The target is an HdeA/HdeB family protein from Gammaproteobacteria: MKRLTISMLALLAAGPAFAQPPLNTCEDIPELATLVMSRRQVNYDVMLMINYMNSEYSDYPELMTWAQAMIDMAYTQPMPEDPEMRQKQLEDFVKLWQDRCEAKHS

The starting design is a 68-residue minibinder: MTEKEKLRKEIRKIRLEALKIVQPLKTEVEENAPKEKRDEIINAILDIYFGILKPLFELRKEVDKIDD

The site is largely helical. It runs from an acidic cluster on the target (Glu27, Asp28 and Glu31), past Leu35, to Ser38, Arg39, Gln41 and Val42, and also takes in Tyr52, Glu56, Tyr57 and Tyr60. The binder meets it with two helices.

Every structure and binding effect described here is computed rather than measured. Each substitution is made in the binder, on the best design so far, and is judged against that design.

## Variant 1: Leu19→Ala

Leu19, in helix 1, rests against target Pro30, Glu31 and Thr34. The alanine variant shows improved predicted binding and is carried forward. Ala19 makes no lasting contact, and binder Arg12 and Lys26 lose their links to target Glu27 and Gln41, respectively. These losses do not explain the gain.

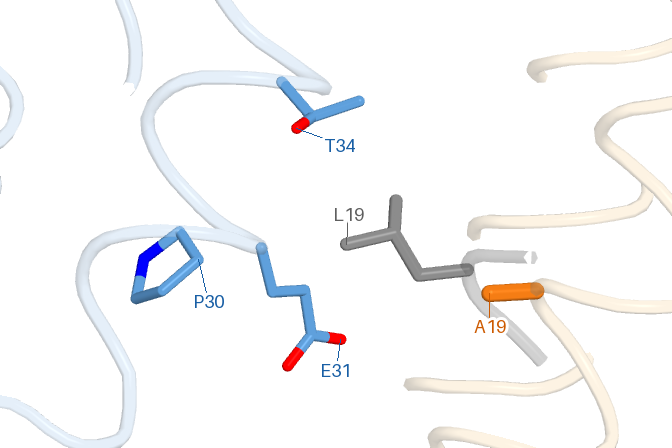
Leu19→Ala beside target Pro30, Glu31 and Thr34, with the old side chain gray, the new one orange and target residues blue. Each close-up shows one of several predicted models, with close polar atoms joined by dashes; a bond that most other predictions lack is treated as absent in the text.

## Variant 2: Lys26→Asp

Lys26, further along helix 1, lies against target Ser38. With aspartate, predicted affinity worsens sharply, so lysine stays. The variant cannot be placed on the target with confidence. A short acidic side chain probably cannot replace lysine's long reach and hydrogen-bond-donating tip.

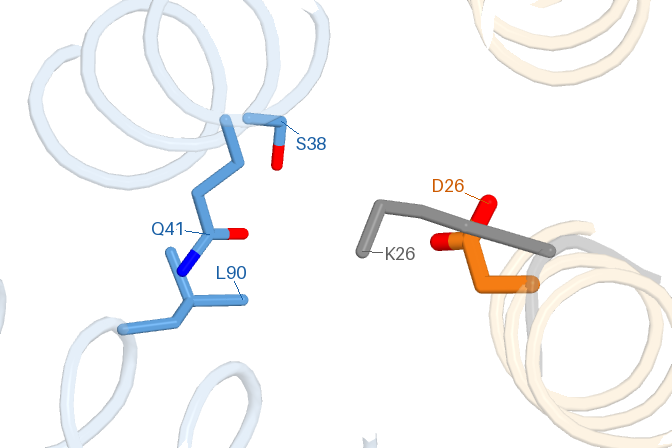
Lys26→Asp, overlaid on the earlier design's pose, with target Ser38, Gln41 and Leu90.

## Variant 3: Phe50→Glu

Phe50, in helix 2, contacts target Leu35 and Tyr52. The computed verdict is a much improved binder, and Glu50 is adopted. Glutamate keeps both contacts and adds a salt bridge to target Arg39. Elsewhere, binder Lys26 regains its hydrogen bond to target Gln41, and binder Glu30 and Glu31 reach target Pro83. A slimmer side chain with a charged tip plausibly suits this partly nonpolar, partly basic surface better than a ring does.

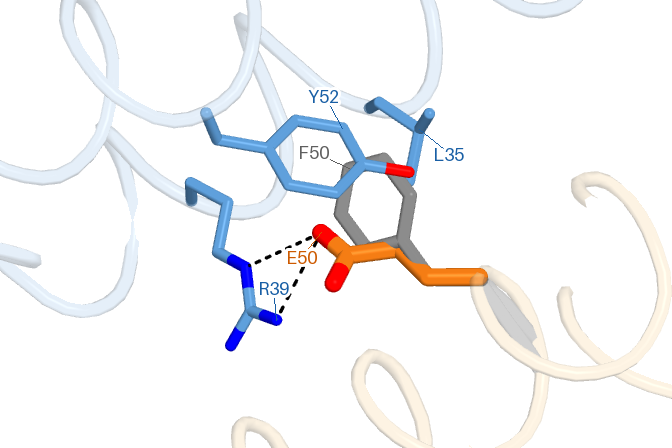
Phe50→Glu with target Leu35, Arg39 and Tyr52, the old binder overlaid on the new pose.

## Variant 4: Glu50→Lys

Glu50 touches target Leu35 and Tyr52 while pairing with Arg39. Reversing its charge sends predicted affinity down, and glutamate stays. Lys50 keeps the Tyr52 contact but brings a positive charge near Arg39. The likely repulsion appears to outweigh a new salt bridge between binder Lys61 and target Asp59.

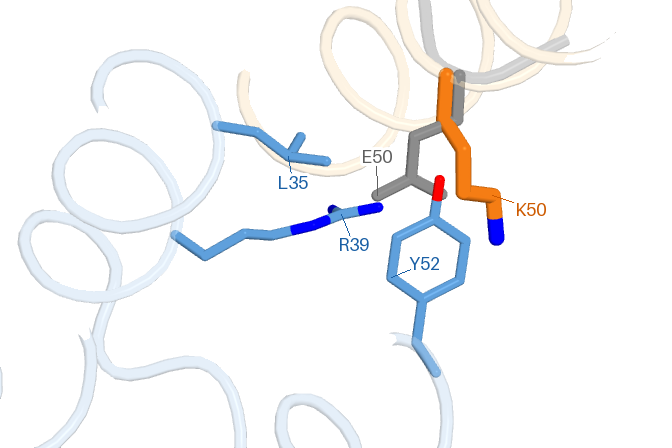
Glu50→Lys with target Leu35, Arg39 and Tyr52.

## Variant 5: Leu46→Tyr

Leu46, in helix 2, sits against target Ser38 and Arg39. When tyrosine is modeled here, the complex is strongly destabilized, so leucine is retained. Tyr46 keeps both neighbors, reaches target Leu35 and hydrogen-bonds to Ser38. However, the binder shifts, and its Lys26 loses hold of target Ser38 and Gln41. The ring probably needs more room than the original arrangement allows.

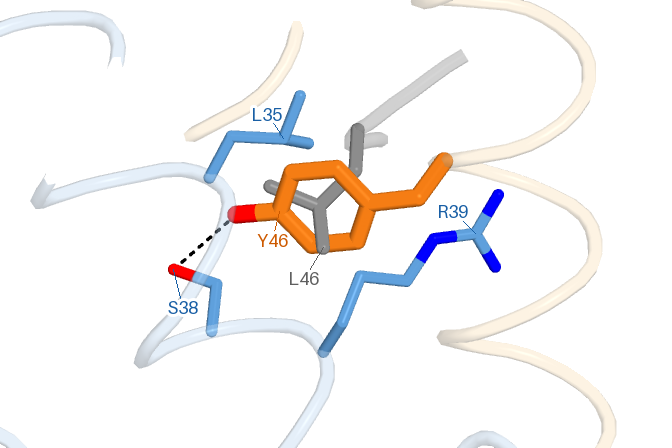
Leu46→Tyr with target Leu35, Ser38 and Arg39.

## Variant 6: Leu46→Ile

The same leucine over target Ser38 and Arg39 now becomes its isomer. This variant is expected to bind less tightly than the best design so far and is set aside. The binder moves, Ile46 meets target Tyr44 instead, and the salt bridges to the acidic cluster rearrange. Shape seems to matter as well as size, since isoleucine branches closer to the backbone.

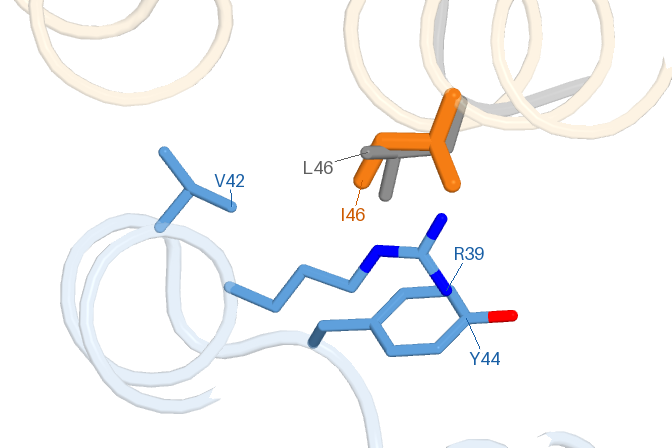
Leu46→Ile with target Arg39, Val42 and Tyr44, the old binder overlaid on the new pose.

## Variant 7: Arg8→Gln

Arg8, early in helix 1, touches target Leu23 and forms a salt bridge with Glu27. The glutamine variant shows reduced predicted binding and is dropped. Gln8 only grazes target Pro22. Shorter and neutral, it cannot supply the charge pair, which probably accounts for the loss.

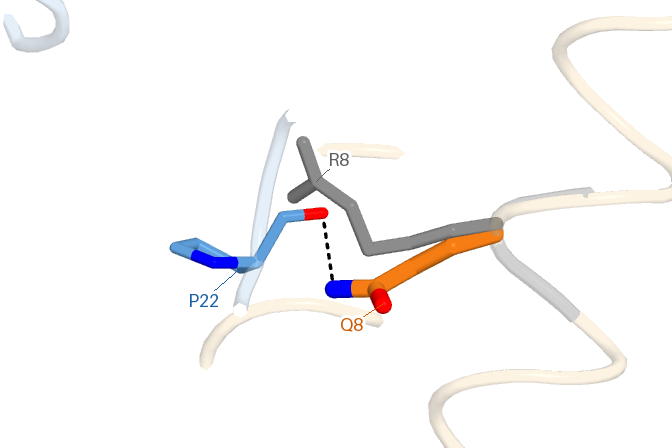
Arg8→Gln with target Pro22, the old binder overlaid on the new pose.

## Variant 8: Arg15→His

Arg15, in helix 1, forms salt bridges with target Asp28 and Glu31. Predicted affinity worsens greatly with histidine, so arginine stays. His15 still touches target Glu31 but bridges to neither acid. A short, mostly uncharged ring is likely a poor substitute for arginine's broad positive tip.

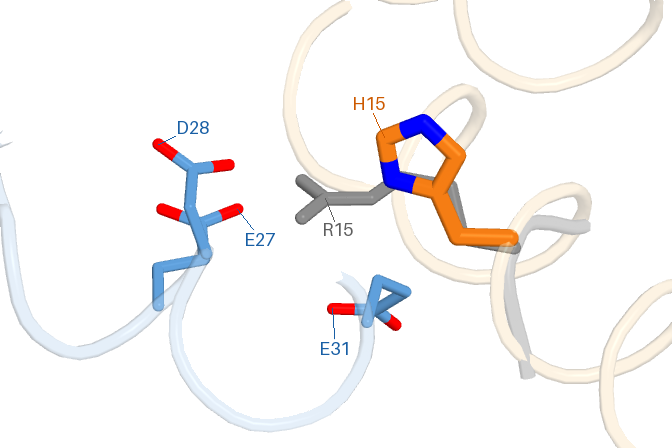
Arg15→His with target Glu27, Asp28 and Glu31.

## Variant 9: Arg60→Tyr

Arg60 approaches the same cluster from helix 2, pairing with target Glu27 and Asp28. The computed verdict is a badly impaired binder, which is not kept. The new tyrosine merely brushes target Pro21 and Tyr60. The binder shifts, and its Arg8 also loses target Glu27. New polar contacts form elsewhere but apparently cannot replace the anchoring by Arg60.

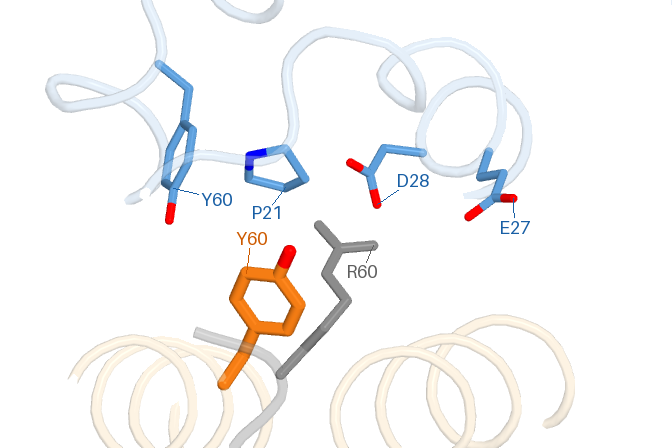
Arg60→Tyr with target Pro21, Glu27, Asp28 and Tyr60.

## Variant 10: Glu50→Ile

Glu50, which lies on target Leu35 and Tyr52 and pairs with Arg39, gives way to a nonpolar residue. Predicted affinity stays about level, and glutamate remains. Ile50 preserves the packing without the salt bridge. That bridge therefore seems dispensable, and the earlier gain at this position may owe something to removing phenylalanine.

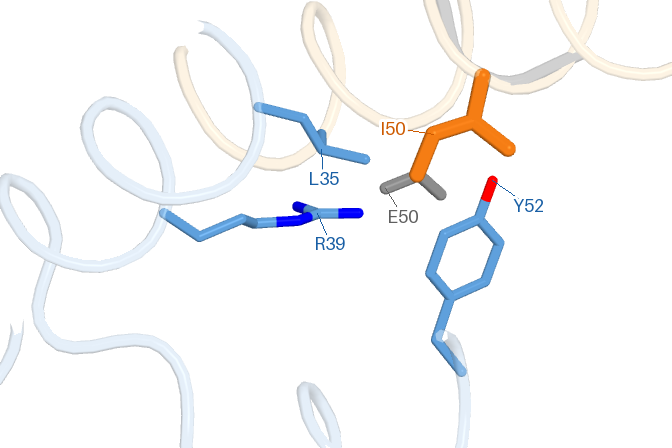
Glu50→Ile with target Leu35, Arg39 and Tyr52, the old binder overlaid on the new pose.

## Variant 11: Lys61→Phe

Lys61, late in helix 2, leans on target Tyr60. Modeling phenylalanine here destabilizes the complex, and lysine is retained. Phe61 keeps the contact, while binder Gln23 gains a hydrogen bond to target Gln87 and binder Phe57 reaches target Asp28. The contacts leave the decline unexplained.

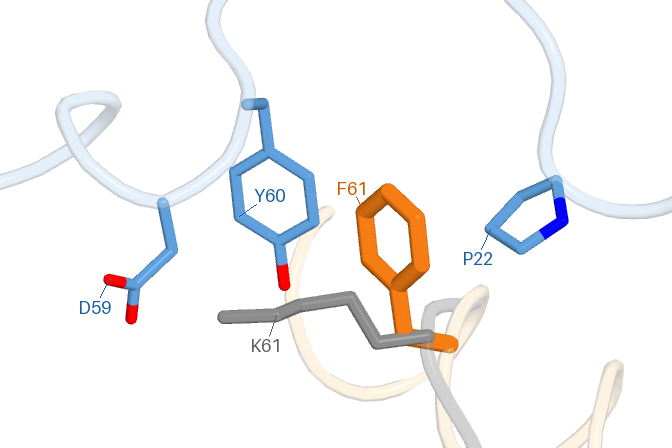
Lys61→Phe with target Pro22, Asp59 and Tyr60.

## Variant 12: Phe57→Thr

Phe57, in helix 2, nestles against target Tyr57 and Tyr60. The threonine variant is expected to bind less tightly and is discarded. Thr57 hydrogen-bonds to target Glu56 instead, and the binder moves, breaking the bridges from its Arg8 and Arg15 to target Glu27 and Asp28, respectively, as others form. A small polar group probably cannot replace the packing among aromatic rings.

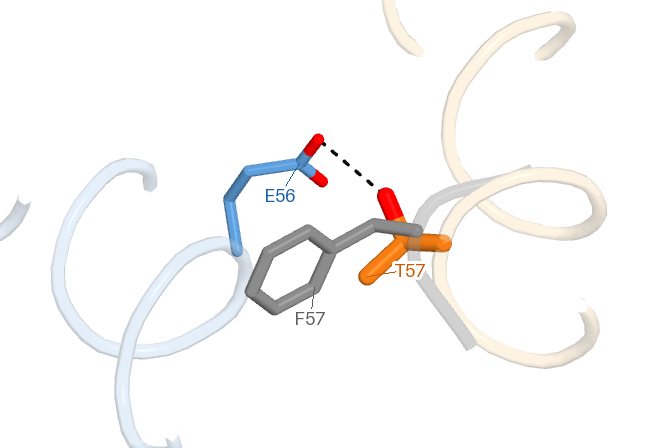
Phe57→Thr with target Glu56, the old binder overlaid on the new pose.

## Variant 13: Glu50→Leu

Glu50, beside target Leu35, Arg39 and Tyr52, is next replaced by leucine. The variant shows reduced predicted binding, so glutamate stays. Leu50 retains the packing and loses the salt bridge, and binder Arg38 comes near the similarly charged target Arg86. Because isoleucine tolerates losing the same bridge, side-chain shape or this added repulsion may make the difference.

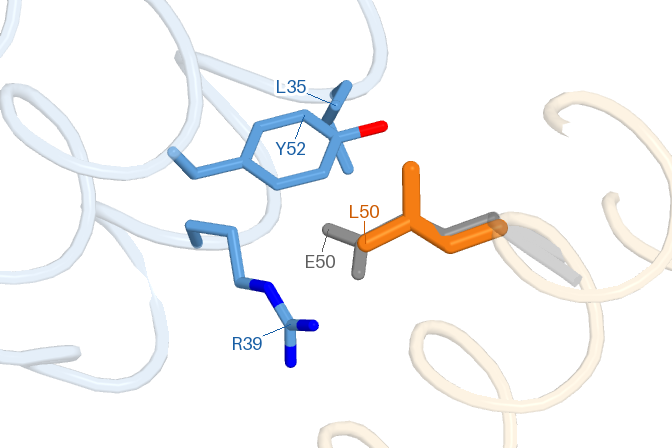
Glu50→Leu with target Leu35, Arg39 and Tyr52.

## Variant 14: Gln23→Leu

Gln23, in helix 1, makes only glancing contact with target Thr34 and Gln87. Predicted affinity improves with leucine, which is carried forward. Binder Leu23 itself just skims target Thr34. Farther away, binder Arg38 pairs with target Glu81 and binder Asp39 with target Arg86, although the two arginines also lie close together. The benefit may thus be indirect, arising through these new salt bridges.

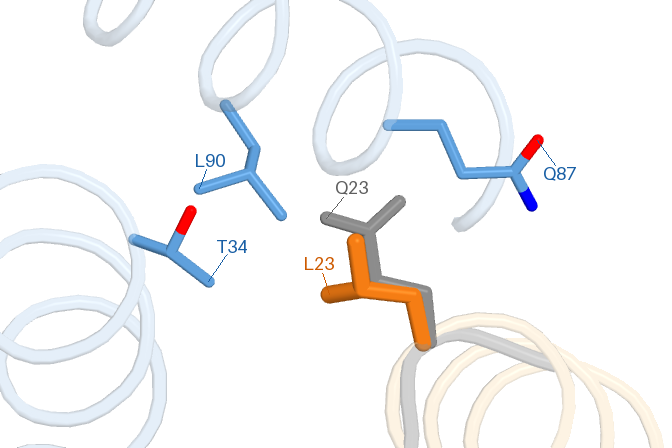
Gln23→Leu with target Thr34, Gln87 and Leu90.

## Variant 15: Glu30→Leu

Glu30, in helix 1, lightly contacts target Gln41, Pro83, Arg86 and Gln87. The computed verdict is a severely impaired binder, and glutamate is kept. Leu30 retains only a faint contact with Pro83. Binder Lys26 loses its hydrogen bond to target Gln41, and binder Arg38 its bridge to target Glu81. An acid in this mostly polar neighborhood may help hold those interactions in place.

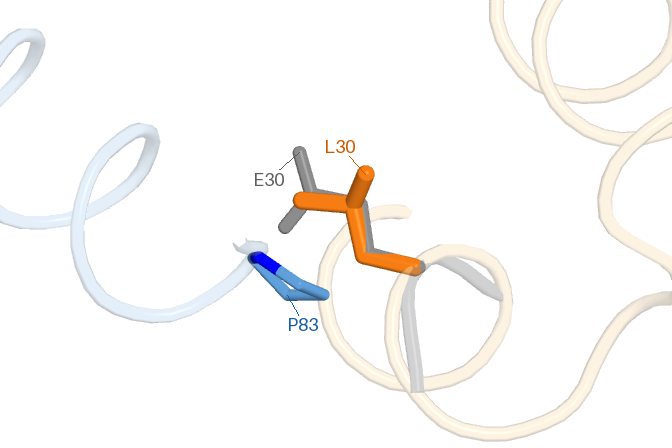
Glu30→Leu with target Pro83, the old binder overlaid on the new pose.

## Variant 16: Asn43→Ser

Asn43, in helix 2, touches target Val42 and makes both backbone and side-chain hydrogen bonds with target Arg39. Predicted affinity is essentially flat with serine, and asparagine remains. Ser43 keeps only the backbone hydrogen bond, which suggests that the other contacts add little.

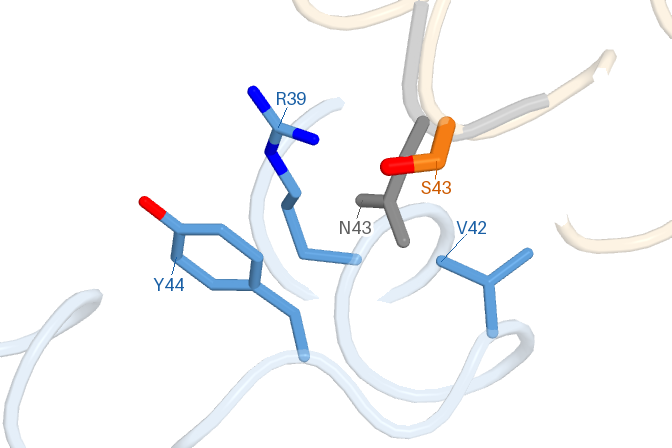
Asn43→Ser with target Arg39, Val42 and Tyr44.

## Variant 17: Lys26→Ile

Lys26 now lies along target Ser38 and hydrogen-bonds to Gln41. When isoleucine is modeled, the complex is greatly destabilized, so lysine stays. Ile26 finds no stable partner, and new contacts from binder Arg12 and Leu16 around target Leu12 do not compensate. Like aspartate, isoleucine probably lacks the length and donor group that this position needs.

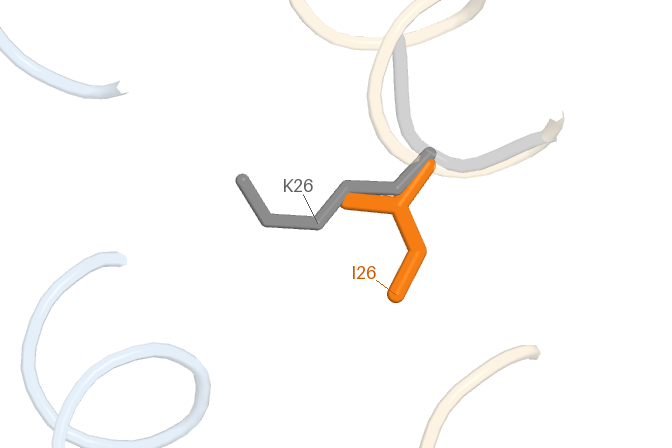
Lys26→Ile, with the old binder overlaid on the new pose.

## Variant 18: Lys61→Phe

This substitution recurs in a binder that now carries Leu23, with Lys61 still against target Tyr60. The variant is again expected to bind less tightly and is dropped. Phe61 keeps the same neighbor, so the contacts still offer no explanation. Placing one ring beside another does not guarantee a gain.

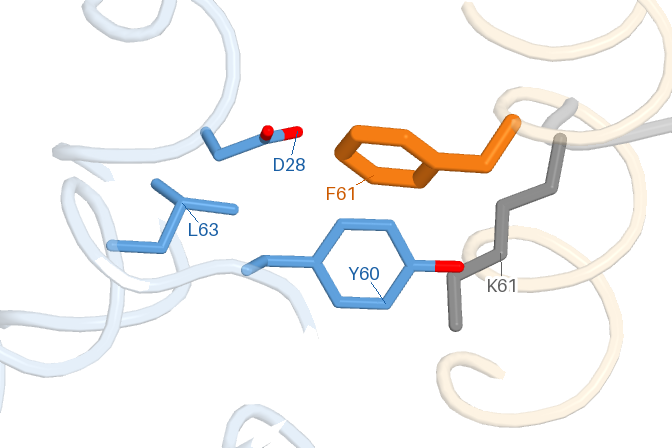
Lys61→Phe with target Asp28, Tyr60 and Leu63, the old binder overlaid on the new pose.

## Variant 19: Ala19→Leu

Ala19, which has no persistent target contact, reverts to the starting residue. The variant shows roughly unchanged predicted binding, and alanine is retained. Leu19 now touches target Thr34 alone. The earlier advantage of alanine thus appears to depend on the rest of the binder.

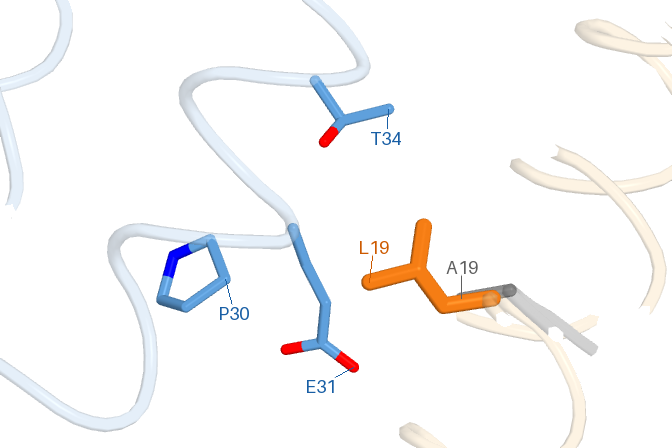
Ala19→Leu with target Pro30, Glu31 and Thr34.

## The resulting design

The best design overall carries Leu19→Ala/Gln23→Leu/Phe50→Glu: MTEKEKLRKEIRKIRLEAAKIVLPLKTEVEENAPKEKRDEIINAILDIYEGILKPLFELRKEVDKIDD

It is predicted to bind far better than the starting design, and its interface is modeled with confidence.

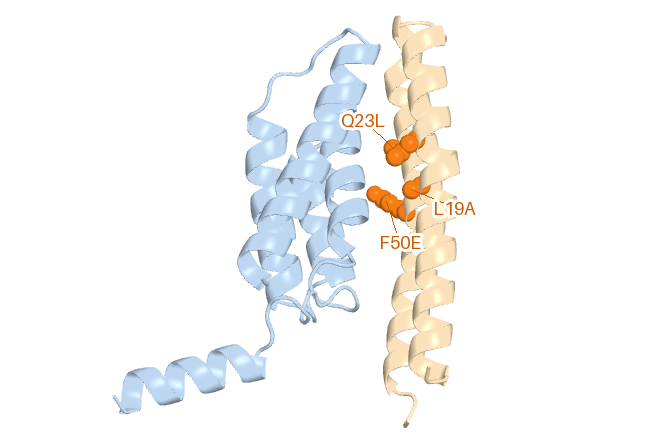
The final complex, with the target pale blue, the binder pale orange and the side chains that differ from the start as orange spheres.

The predictions favor a binder that meets the target's acidic cluster with arginines at positions 8, 15 and 60. They also favor lysine at 26 to reach target Ser38 and Gln41, leucine at 46 against target Ser38 and Arg39, and phenylalanine at 57 against target Tyr57 and Tyr60. At binder position 50, glutamate and isoleucine serve about equally, and both outperform leucine, lysine and phenylalanine. Around this core, the binder is predicted to do better with Glu30, Leu23 and Lys61, while position 43 accepts asparagine or serine and position 19, in the final design, accepts alanine or leucine.

The changes to avoid, by the same predictions, are removing positive charge opposite the acidic cluster, shortening binder Lys26, placing lysine at 50 beside target Arg39, and trading the ring at 57 for a small polar group. Extra bulk or altered branching at 46 is also disfavored, as are the nonpolar replacements tried at 30 and 61.